User: An arginine sits on one strand of this target, an AsnC family protein from Rhodobacterales, and the binder is a nanobody.

The target sequence is: MRATFVQLRCKPGQTYKVAEQIMLKELHSELYSTSGDWDLLIKLYIPEDQDIGKFINEMLVDVAGVERSLTTLTFKAF

The starting nanobody is: QVQLAESGGGLVQAGGSLRLSCAASGRSSDFDAMGWFRQAPGKERDFVAGINLVDGSTYYADSVKGRFTITRDNYKNTLYLQMDSLKPEDTAVYYCKGATIDERRFTTSYVWGQGTLVTVSS

Structure prediction before any mutation:
Amino acid sequence: MRATFVQLRCKPGQTYKVAEQIMLKELHSELYSTSGDWDLLIKLYIPEDQDIGKFINEMLVDVAGVERSLTTLTFKAF
Amino acid sequence: QVQLAESGGGLVQAGGSLRLSCAASGRSSDFDAMGWFRQAPGKERDFVAGINLVDGSTYYADSVKGRFTITRDNYKNTLYLQMDSLKPEDTAVYYCKGATIDERRFTTSYVWGQGTLVTVSS
């Protein structure tokens, strides 16, 4: 399994509601609120037999309050 | 920039049916996912139905399973929501949502329509 990171930009005032929805899915290994242009940072371990784009789309399909997401793939852990 | 426009809302009696449409227009109309949400007065915007436009998988809120059907027209880039067996609690403003993905930048932007009102009378 490879680590994949997803950053979310949420509608103003919606960050903790979005975080609660993500926590209930129990798909993440870590979830943080962050400063700057992004509001949440999600660390995922996605099974190698699953399409990463599909996994993230399914995780977010029923979540209101997200304006943008950014996916960062990883190649090697040190 | 892409825009979404909903249509097909209106007044219907309980037990009736409506079909909502969501048309995409603008610079880029390639969506990887689309869906419907609704917002009743005084409530938060709730998920209704979604579709993955790459593989066709569909998702429904428990409250609408078996009554609502989400479909797409691949040629017109139009999303539909067939709503059958409507109940007064389905009364809400219905919003279309799209996810546009820039695969080279790995970013997704979420686009919303302006909404269409559905009123279900008893």
């Amino acid at each position: 399994m490879r680590a994949t990171f997803v950053q979310l930009r949420c509608k103003p005032g919606q960050t903790y509601k979005v975080a609660e929805q993500i926590m209930l899915k129990e798909l993440h290994s870590e979830l943080y609120s962050t400063s700057g242009d992004w509001d949440l940072l999600i660390k995922l371990y996605i099974p190698e037999d699953q399409d990463i784009g599909k996994f993230i789309n399914e995780m977010l399909v029923d979540v209101a309050g997200v304006e943008r997401s950014l996916t960062t793939l990883t190649f090697k852990a040190f | 920039q892409v825009q979404l426009a909903e249509s097909g809302g209106g007044l219907v009696q309980a037990g009736g049916s409506l079909r909502l449409s969501c048309a995409a227009s603008g610079r880029s109309s390639d969506f990887d996912a689309m869906g419907w949400f609704r917002q009743a007065p005084g409530k938060e915007r709730d998920f209704v139905a979604g579709i993955n436009l790459v593989d066709g998988s569909t998702y429904y809120a428990d409250s609408v399973k078996g009554r609502f059907t989400i479909t797409r027209d691949n040629y017109k880039n139009t999303l539909y929501l067939q709503m059958d067996s409507l109940k007064p609690e389905d009364t809400a403003v219905y919003y279309c949502k799209g996810a546009t993905i820039d695969e080279r930048r790995f970013t997704t932007s979420y686009v919303w329509g302006q909404g269409t009102l559905v009123t279900v009378s008893s």

How should I read the results?

Advisor: Every structure and every gain or loss in binding is computed, with no measurement behind it. Numbering runs sequentially along each chain, without an antibody scheme. All swaps are in the binder.

User: What does Gly50→Pro/Phe106→Ile do?

Advisor: This candidate comes out behind the start in the prediction. Neither has a reliable pose, so contacts cannot explain the effect of these CDR2 and CDR3 swaps. The start is retained.

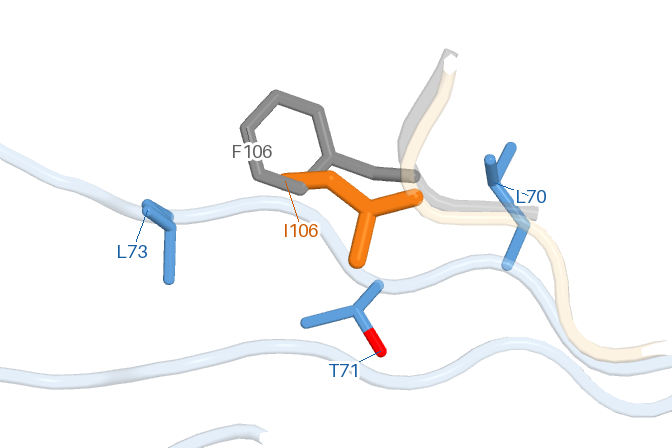
Phe106→Ile near target Leu70, Thr71 and Leu73, with the old side chain gray, the new one orange and target residues blue. Throughout, dashed lines are the polar contacts of just the one model drawn; the text goes by what most predictions agree on, which may be fewer bonds.

User: And Phe106→Ala/Ser109→Asp?

Advisor: The pair is predicted to be beneficial and becomes the best design so far. A credible pose appears, with CDR3 along the target strand: Ala106 hydrogen-bonds backbone to backbone with target Thr71, and Asp109 forms a salt bridge with target Arg68. Either swap could be responsible.

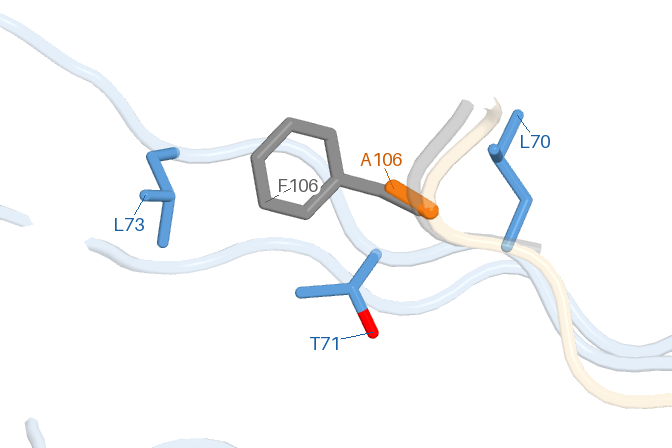
Phe106→Ala beside target Leu70, Thr71 and Leu73.

User: What about Ala106→Tyr?

Advisor: It is predicted to bind more tightly, and is kept. The backbone bond persists, while the ring rests against target Thr71 and Leu73, probably covering surface that alanine cannot reach. Binder Asp109 also settles against target Arg68.

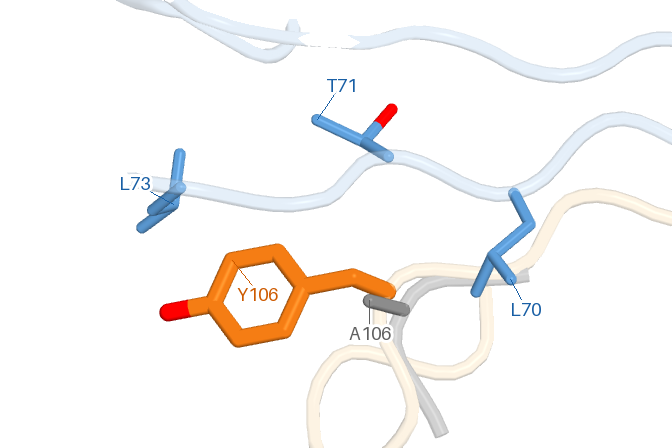
Ala106→Tyr with target Leu70, Thr71 and Leu73.

User: How does Thr108→Val fare?

Advisor: It underperforms in silico and is dropped. This CDR3 position keeps its backbone bond to target Ser69, and binder Tyr110 gains a hydrogen bond to that serine. Valine lacks threonine's hydroxyl, but the contacts show no clear cause.

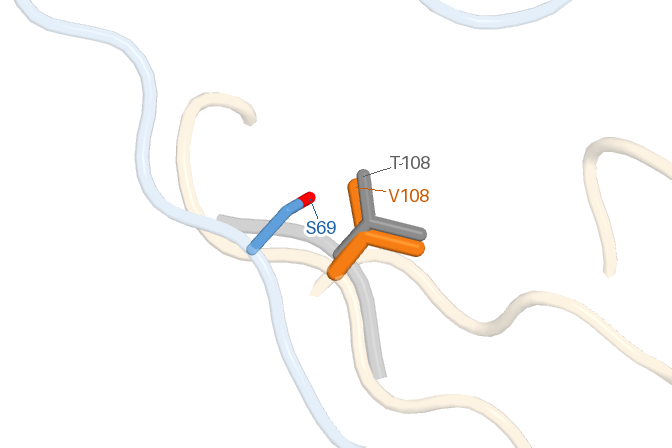
Thr108→Val next to target Ser69.

User: And Asp55→Leu/Thr108→Ser?

Advisor: This candidate is expected to be a far weaker binder, and is discarded. No dependable pose remains. Leucine cannot make the salt bridge from CDR2 Asp55 to target Lys54, and serine removes a methyl beside target Ser69, but the two effects cannot be separated.

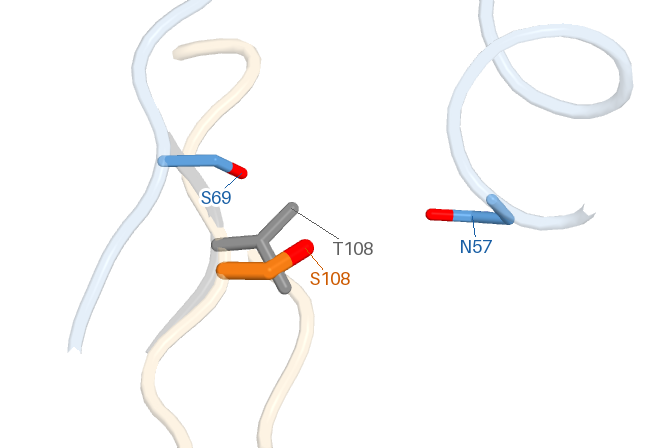
Thr108→Ser with target Asn57 and Ser69.

User: What happens with Asp32→Gly/Ile101→Trp?

Advisor: The pair comes out ahead in the prediction and is carried forward. Neither old residue touches the target consistently. Now Trp101 in CDR3 lies against Ile52 and Gly53 of the target helix, where glycine plausibly leaves room for a broad ring, while Gly32 in CDR1 grazes target Asn57. Binder Ala33 and Lys97 gain contacts too, though Tyr59 loses target Val61. The credit belongs to both swaps together.

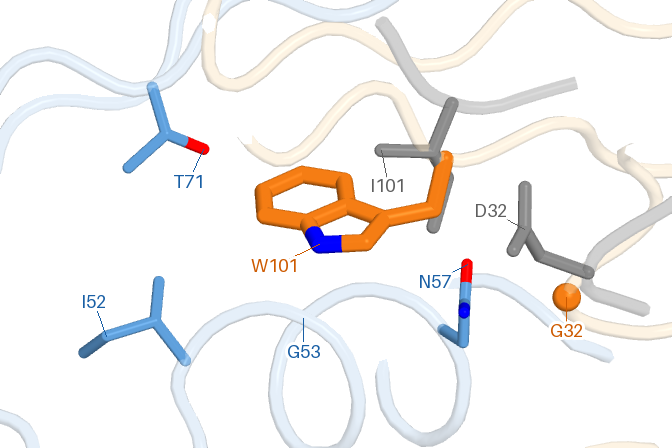
Ile101→Trp/Asp32→Gly with target Ile52, Gly53, Asn57 and Thr71.

User: What does Ala99→Tyr do?

Advisor: It is predicted to be deleterious, so alanine stays in this CDR3 position. Alanine skims target Asn57, and tyrosine adds only glancing contact with Leu60, Val61 and Val63. Meanwhile, binder Phe47 loses target Val61, and binder Lys97 loses its hydrogen bond to the target's Leu60 backbone. The ring may crowd its neighbours.

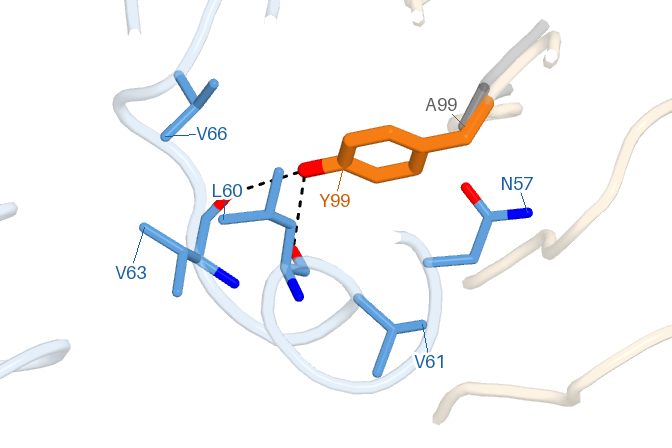
Ala99→Tyr among target Asn57, Leu60, Val61, Val63 and Val66.

User: And Asp109→Asn?

Advisor: Weaker binding is predicted, and aspartate stays. Asparagine still lies against target Arg68, but a hydrogen bond replaces the salt bridge. The two side chains have similar shapes, which suggests that charge matters, although contacts elsewhere also shift.

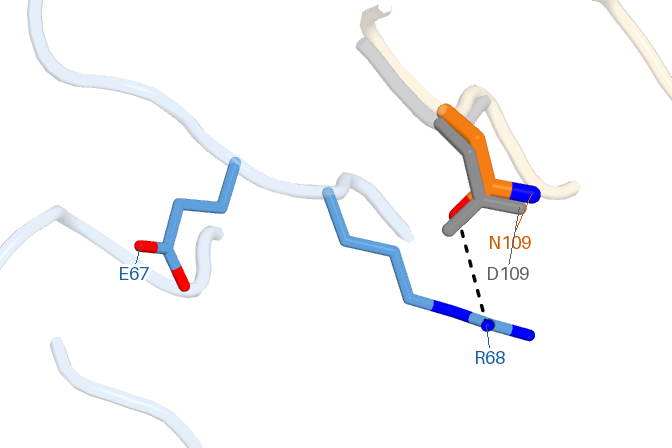
Asp109→Asn beside target Glu67 and Arg68.

User: What about Tyr106→Phe/Tyr110→Lys?

Advisor: The candidate falls far behind in the prediction and is set aside. Its pose becomes uncertain. Position 106 loses only a hydroxyl, whereas Tyr110 in CDR3, which lies against target Leu60, Val66, Glu67 and Arg68, gives way to a positive charge. Lysine may suit that partly nonpolar patch poorly, but it is not tested alone.

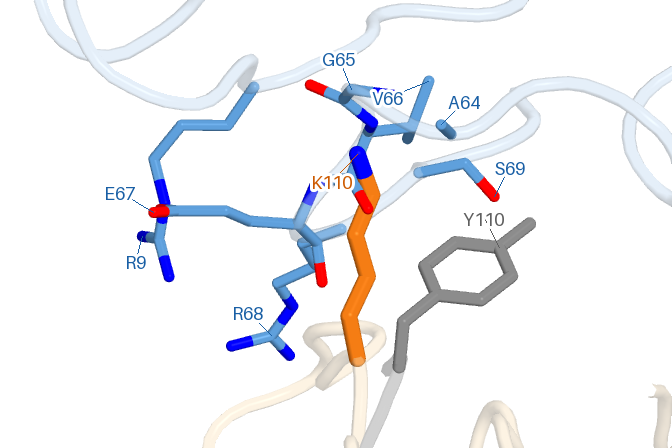
Tyr110→Lys, with the variant laid onto the earlier design's pose, near target Arg9 and Ala64 through Ser69.

User: How does Asn52→Leu do?

Advisor: It outperforms in silico, giving a new best design so far. This CDR2 asparagine only brushes target Lys54 and Glu58, while leucine nestles against both, plus Asn57 and Val61. It probably suits the valine and the hydrocarbon stems of those polar side chains. Binder Val54 and Tyr59 gain packing, and binder Asp55 no longer sits close to the like-charged target Glu58.

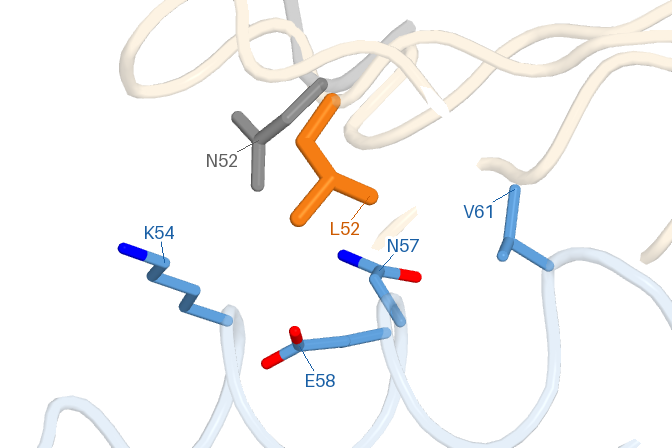
Asn52→Leu with target Lys54, Asn57, Glu58 and Val61.

User: And Ile51→Trp/Asp109→Tyr?

Advisor: The pair is predicted to bind far more weakly and is not kept. The nanobody adopts a different pose, in which neither new residue holds a lasting contact. Gone are CDR2 Ile51's light touch on target Val61 and Asp109's salt bridge to target Arg68. Added bulk, lost charge or both may be responsible.

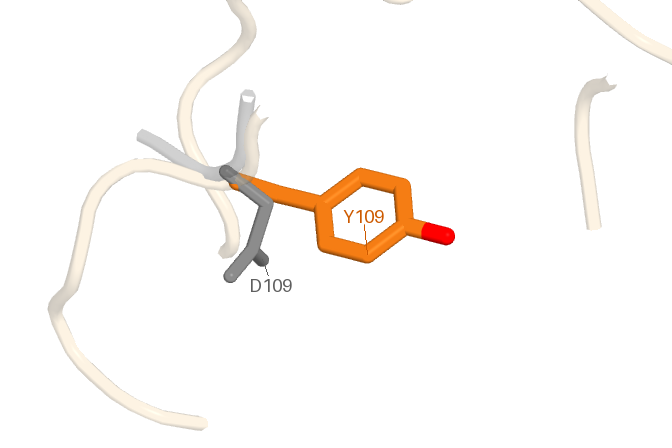
Asp109→Tyr, with the old binder laid onto the new pose and no target residue close enough to draw.

User: What does Ala99→Ser/Tyr106→Trp give?

Advisor: A weaker binder is expected, so neither swap stays. Serine, like alanine, just skims target Asn57. Tryptophan preserves the contacts with target Thr71 and Leu73 and reaches Ile52, but binder Thr108 loses a hydrogen bond to target Ser69. That may contribute, though it cannot be traced to either swap.

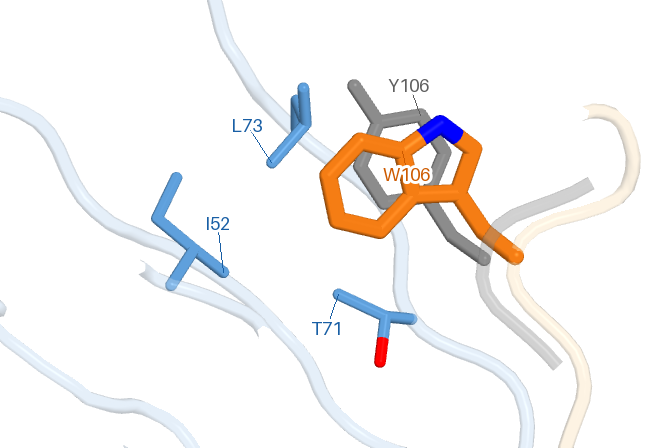
Tyr106→Trp with target Ile52, Thr71 and Leu73.

User: And Leu52→Phe/Tyr106→Leu?

Advisor: This one underperforms by a wide margin in silico and is dropped. Binder Phe52 keeps target Asn57, Glu58 and Val61 but loses Lys54, while Leu106 touches the same residues as tyrosine. Such small contact changes do not explain so large a decline.

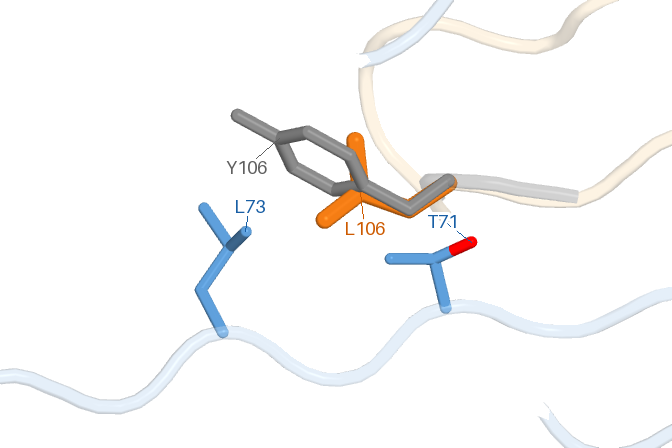
Tyr106→Leu beside target Thr71 and Leu73.

User: What about Tyr110→Ile?

Advisor: Tighter binding is predicted, and this becomes the best design so far. Isoleucine keeps the backbone bond to target Glu67 and the packing against Val66 and Glu67, but gives up Arg68. Binder Trp101 gains target Ile56, while binder Trp112 loses target Ala64. Isoleucine's preference for extended backbones may help it pair with the strand.

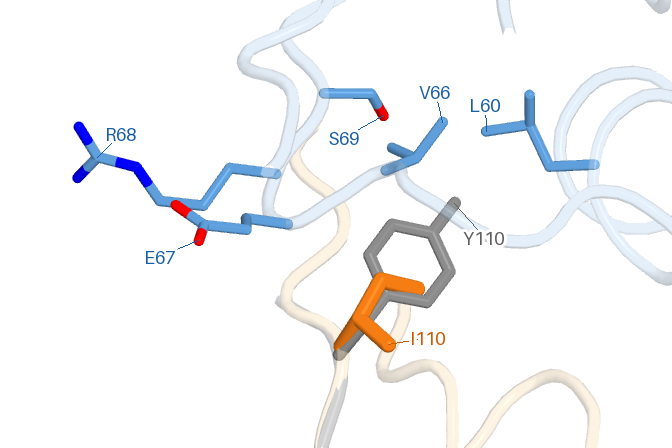
Tyr110→Ile with target Leu60 and Val66 through Ser69.

User: How does Thr108→Leu fare?

Advisor: It is predicted to be neutral, so threonine stays. The backbone bond to target Ser69 survives, but the side-chain hydrogen bond goes, and binder Thr107 loses target Leu70. Leucine reaches target Ile56 and Asn57, perhaps a compensation that the shorter valine cannot offer.

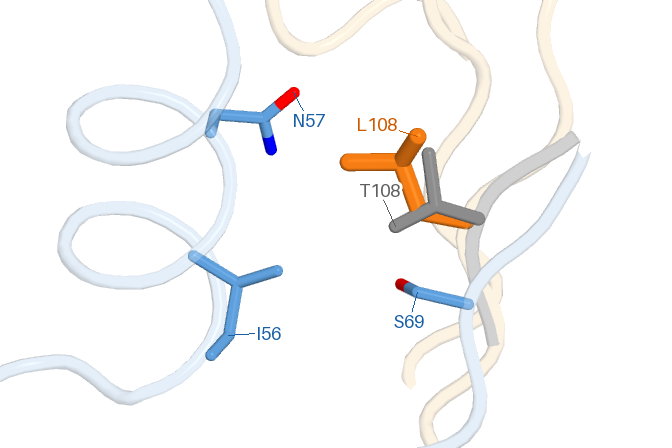
Thr108→Leu with target Ile56, Asn57 and Ser69.

User: And Ala33→Ile/Tyr59→Phe?

Advisor: The pair comes out behind in the prediction and is not adopted. In CDR1, Ile33 adds target Val61 to its contact with Asn57. In CDR2, Phe59 still rests on target Glu58 and Val61 but lacks the hydroxyl to hydrogen-bond with Glu58. That loss is a plausible cause, as is isoleucine's bulk.

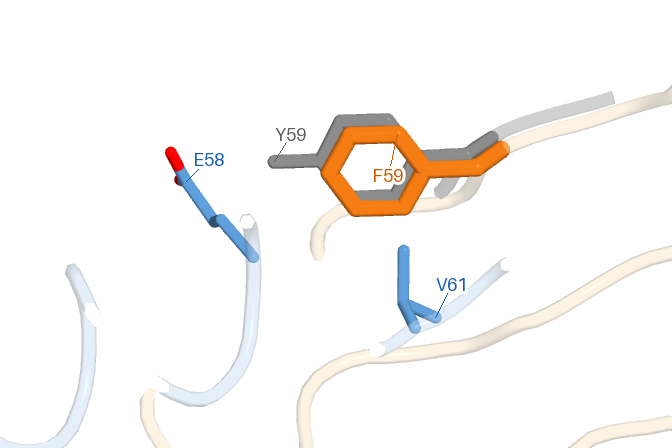
Tyr59→Phe next to target Glu58 and Val61.

User: Which design is best overall?

Advisor: It carries Asp32→Gly/Asn52→Leu/Ile101→Trp/Phe106→Tyr/Ser109→Asp/Tyr110→Ile. It is predicted to bind far more tightly than the start, with a confidently modelled interface.

Its sequence is: QVQLAESGGGLVQAGGSLRLSCAASGRSSDFGAMGWFRQAPGKERDFVAGILLVDGSTYYADSVKGRFTITRDNYKNTLYLQMDSLKPEDTAVYYCKGATWDERRYTTDIVWGQGTLVTVSS

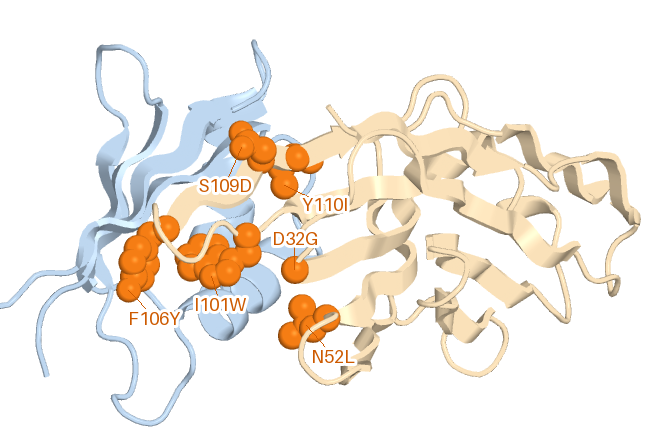
The final complex, with the target pale blue, the binder pale orange and side chains that differ from the start as orange spheres.

User: What does this target want from a binder?

Advisor: The predictions favor a CDR3 that pairs with the target strand, with backbone bonds from binder positions 106, 108 and 110 to target Thr71, Ser69 and Glu67. They favor tyrosine at 106, threonine or leucine at 108, and isoleucine at 110. Aspartate is preferred at 109, facing target Arg68, although the final model shows packing there without the earlier salt bridge.

Along the target helix, they favor leucine at binder position 52 and tryptophan at 101, the latter tested only alongside Gly32. Binder Asp55 and Tyr59 supply polar partners for target Lys54 and Glu58. In the framework, Phe37 and Phe47 cover the target stretch from Val61 to Ala64, and Glu44 forms a salt bridge with target Lys17.

The predictions disfavor tyrosine at binder position 99, valine at 108 and loss of the charge at 109. Lysine at 110, aromatic rings at 51 or 52, and removal of Asp55's charge or Tyr59's hydroxyl are also suspect, though each is seen only in a pair of swaps.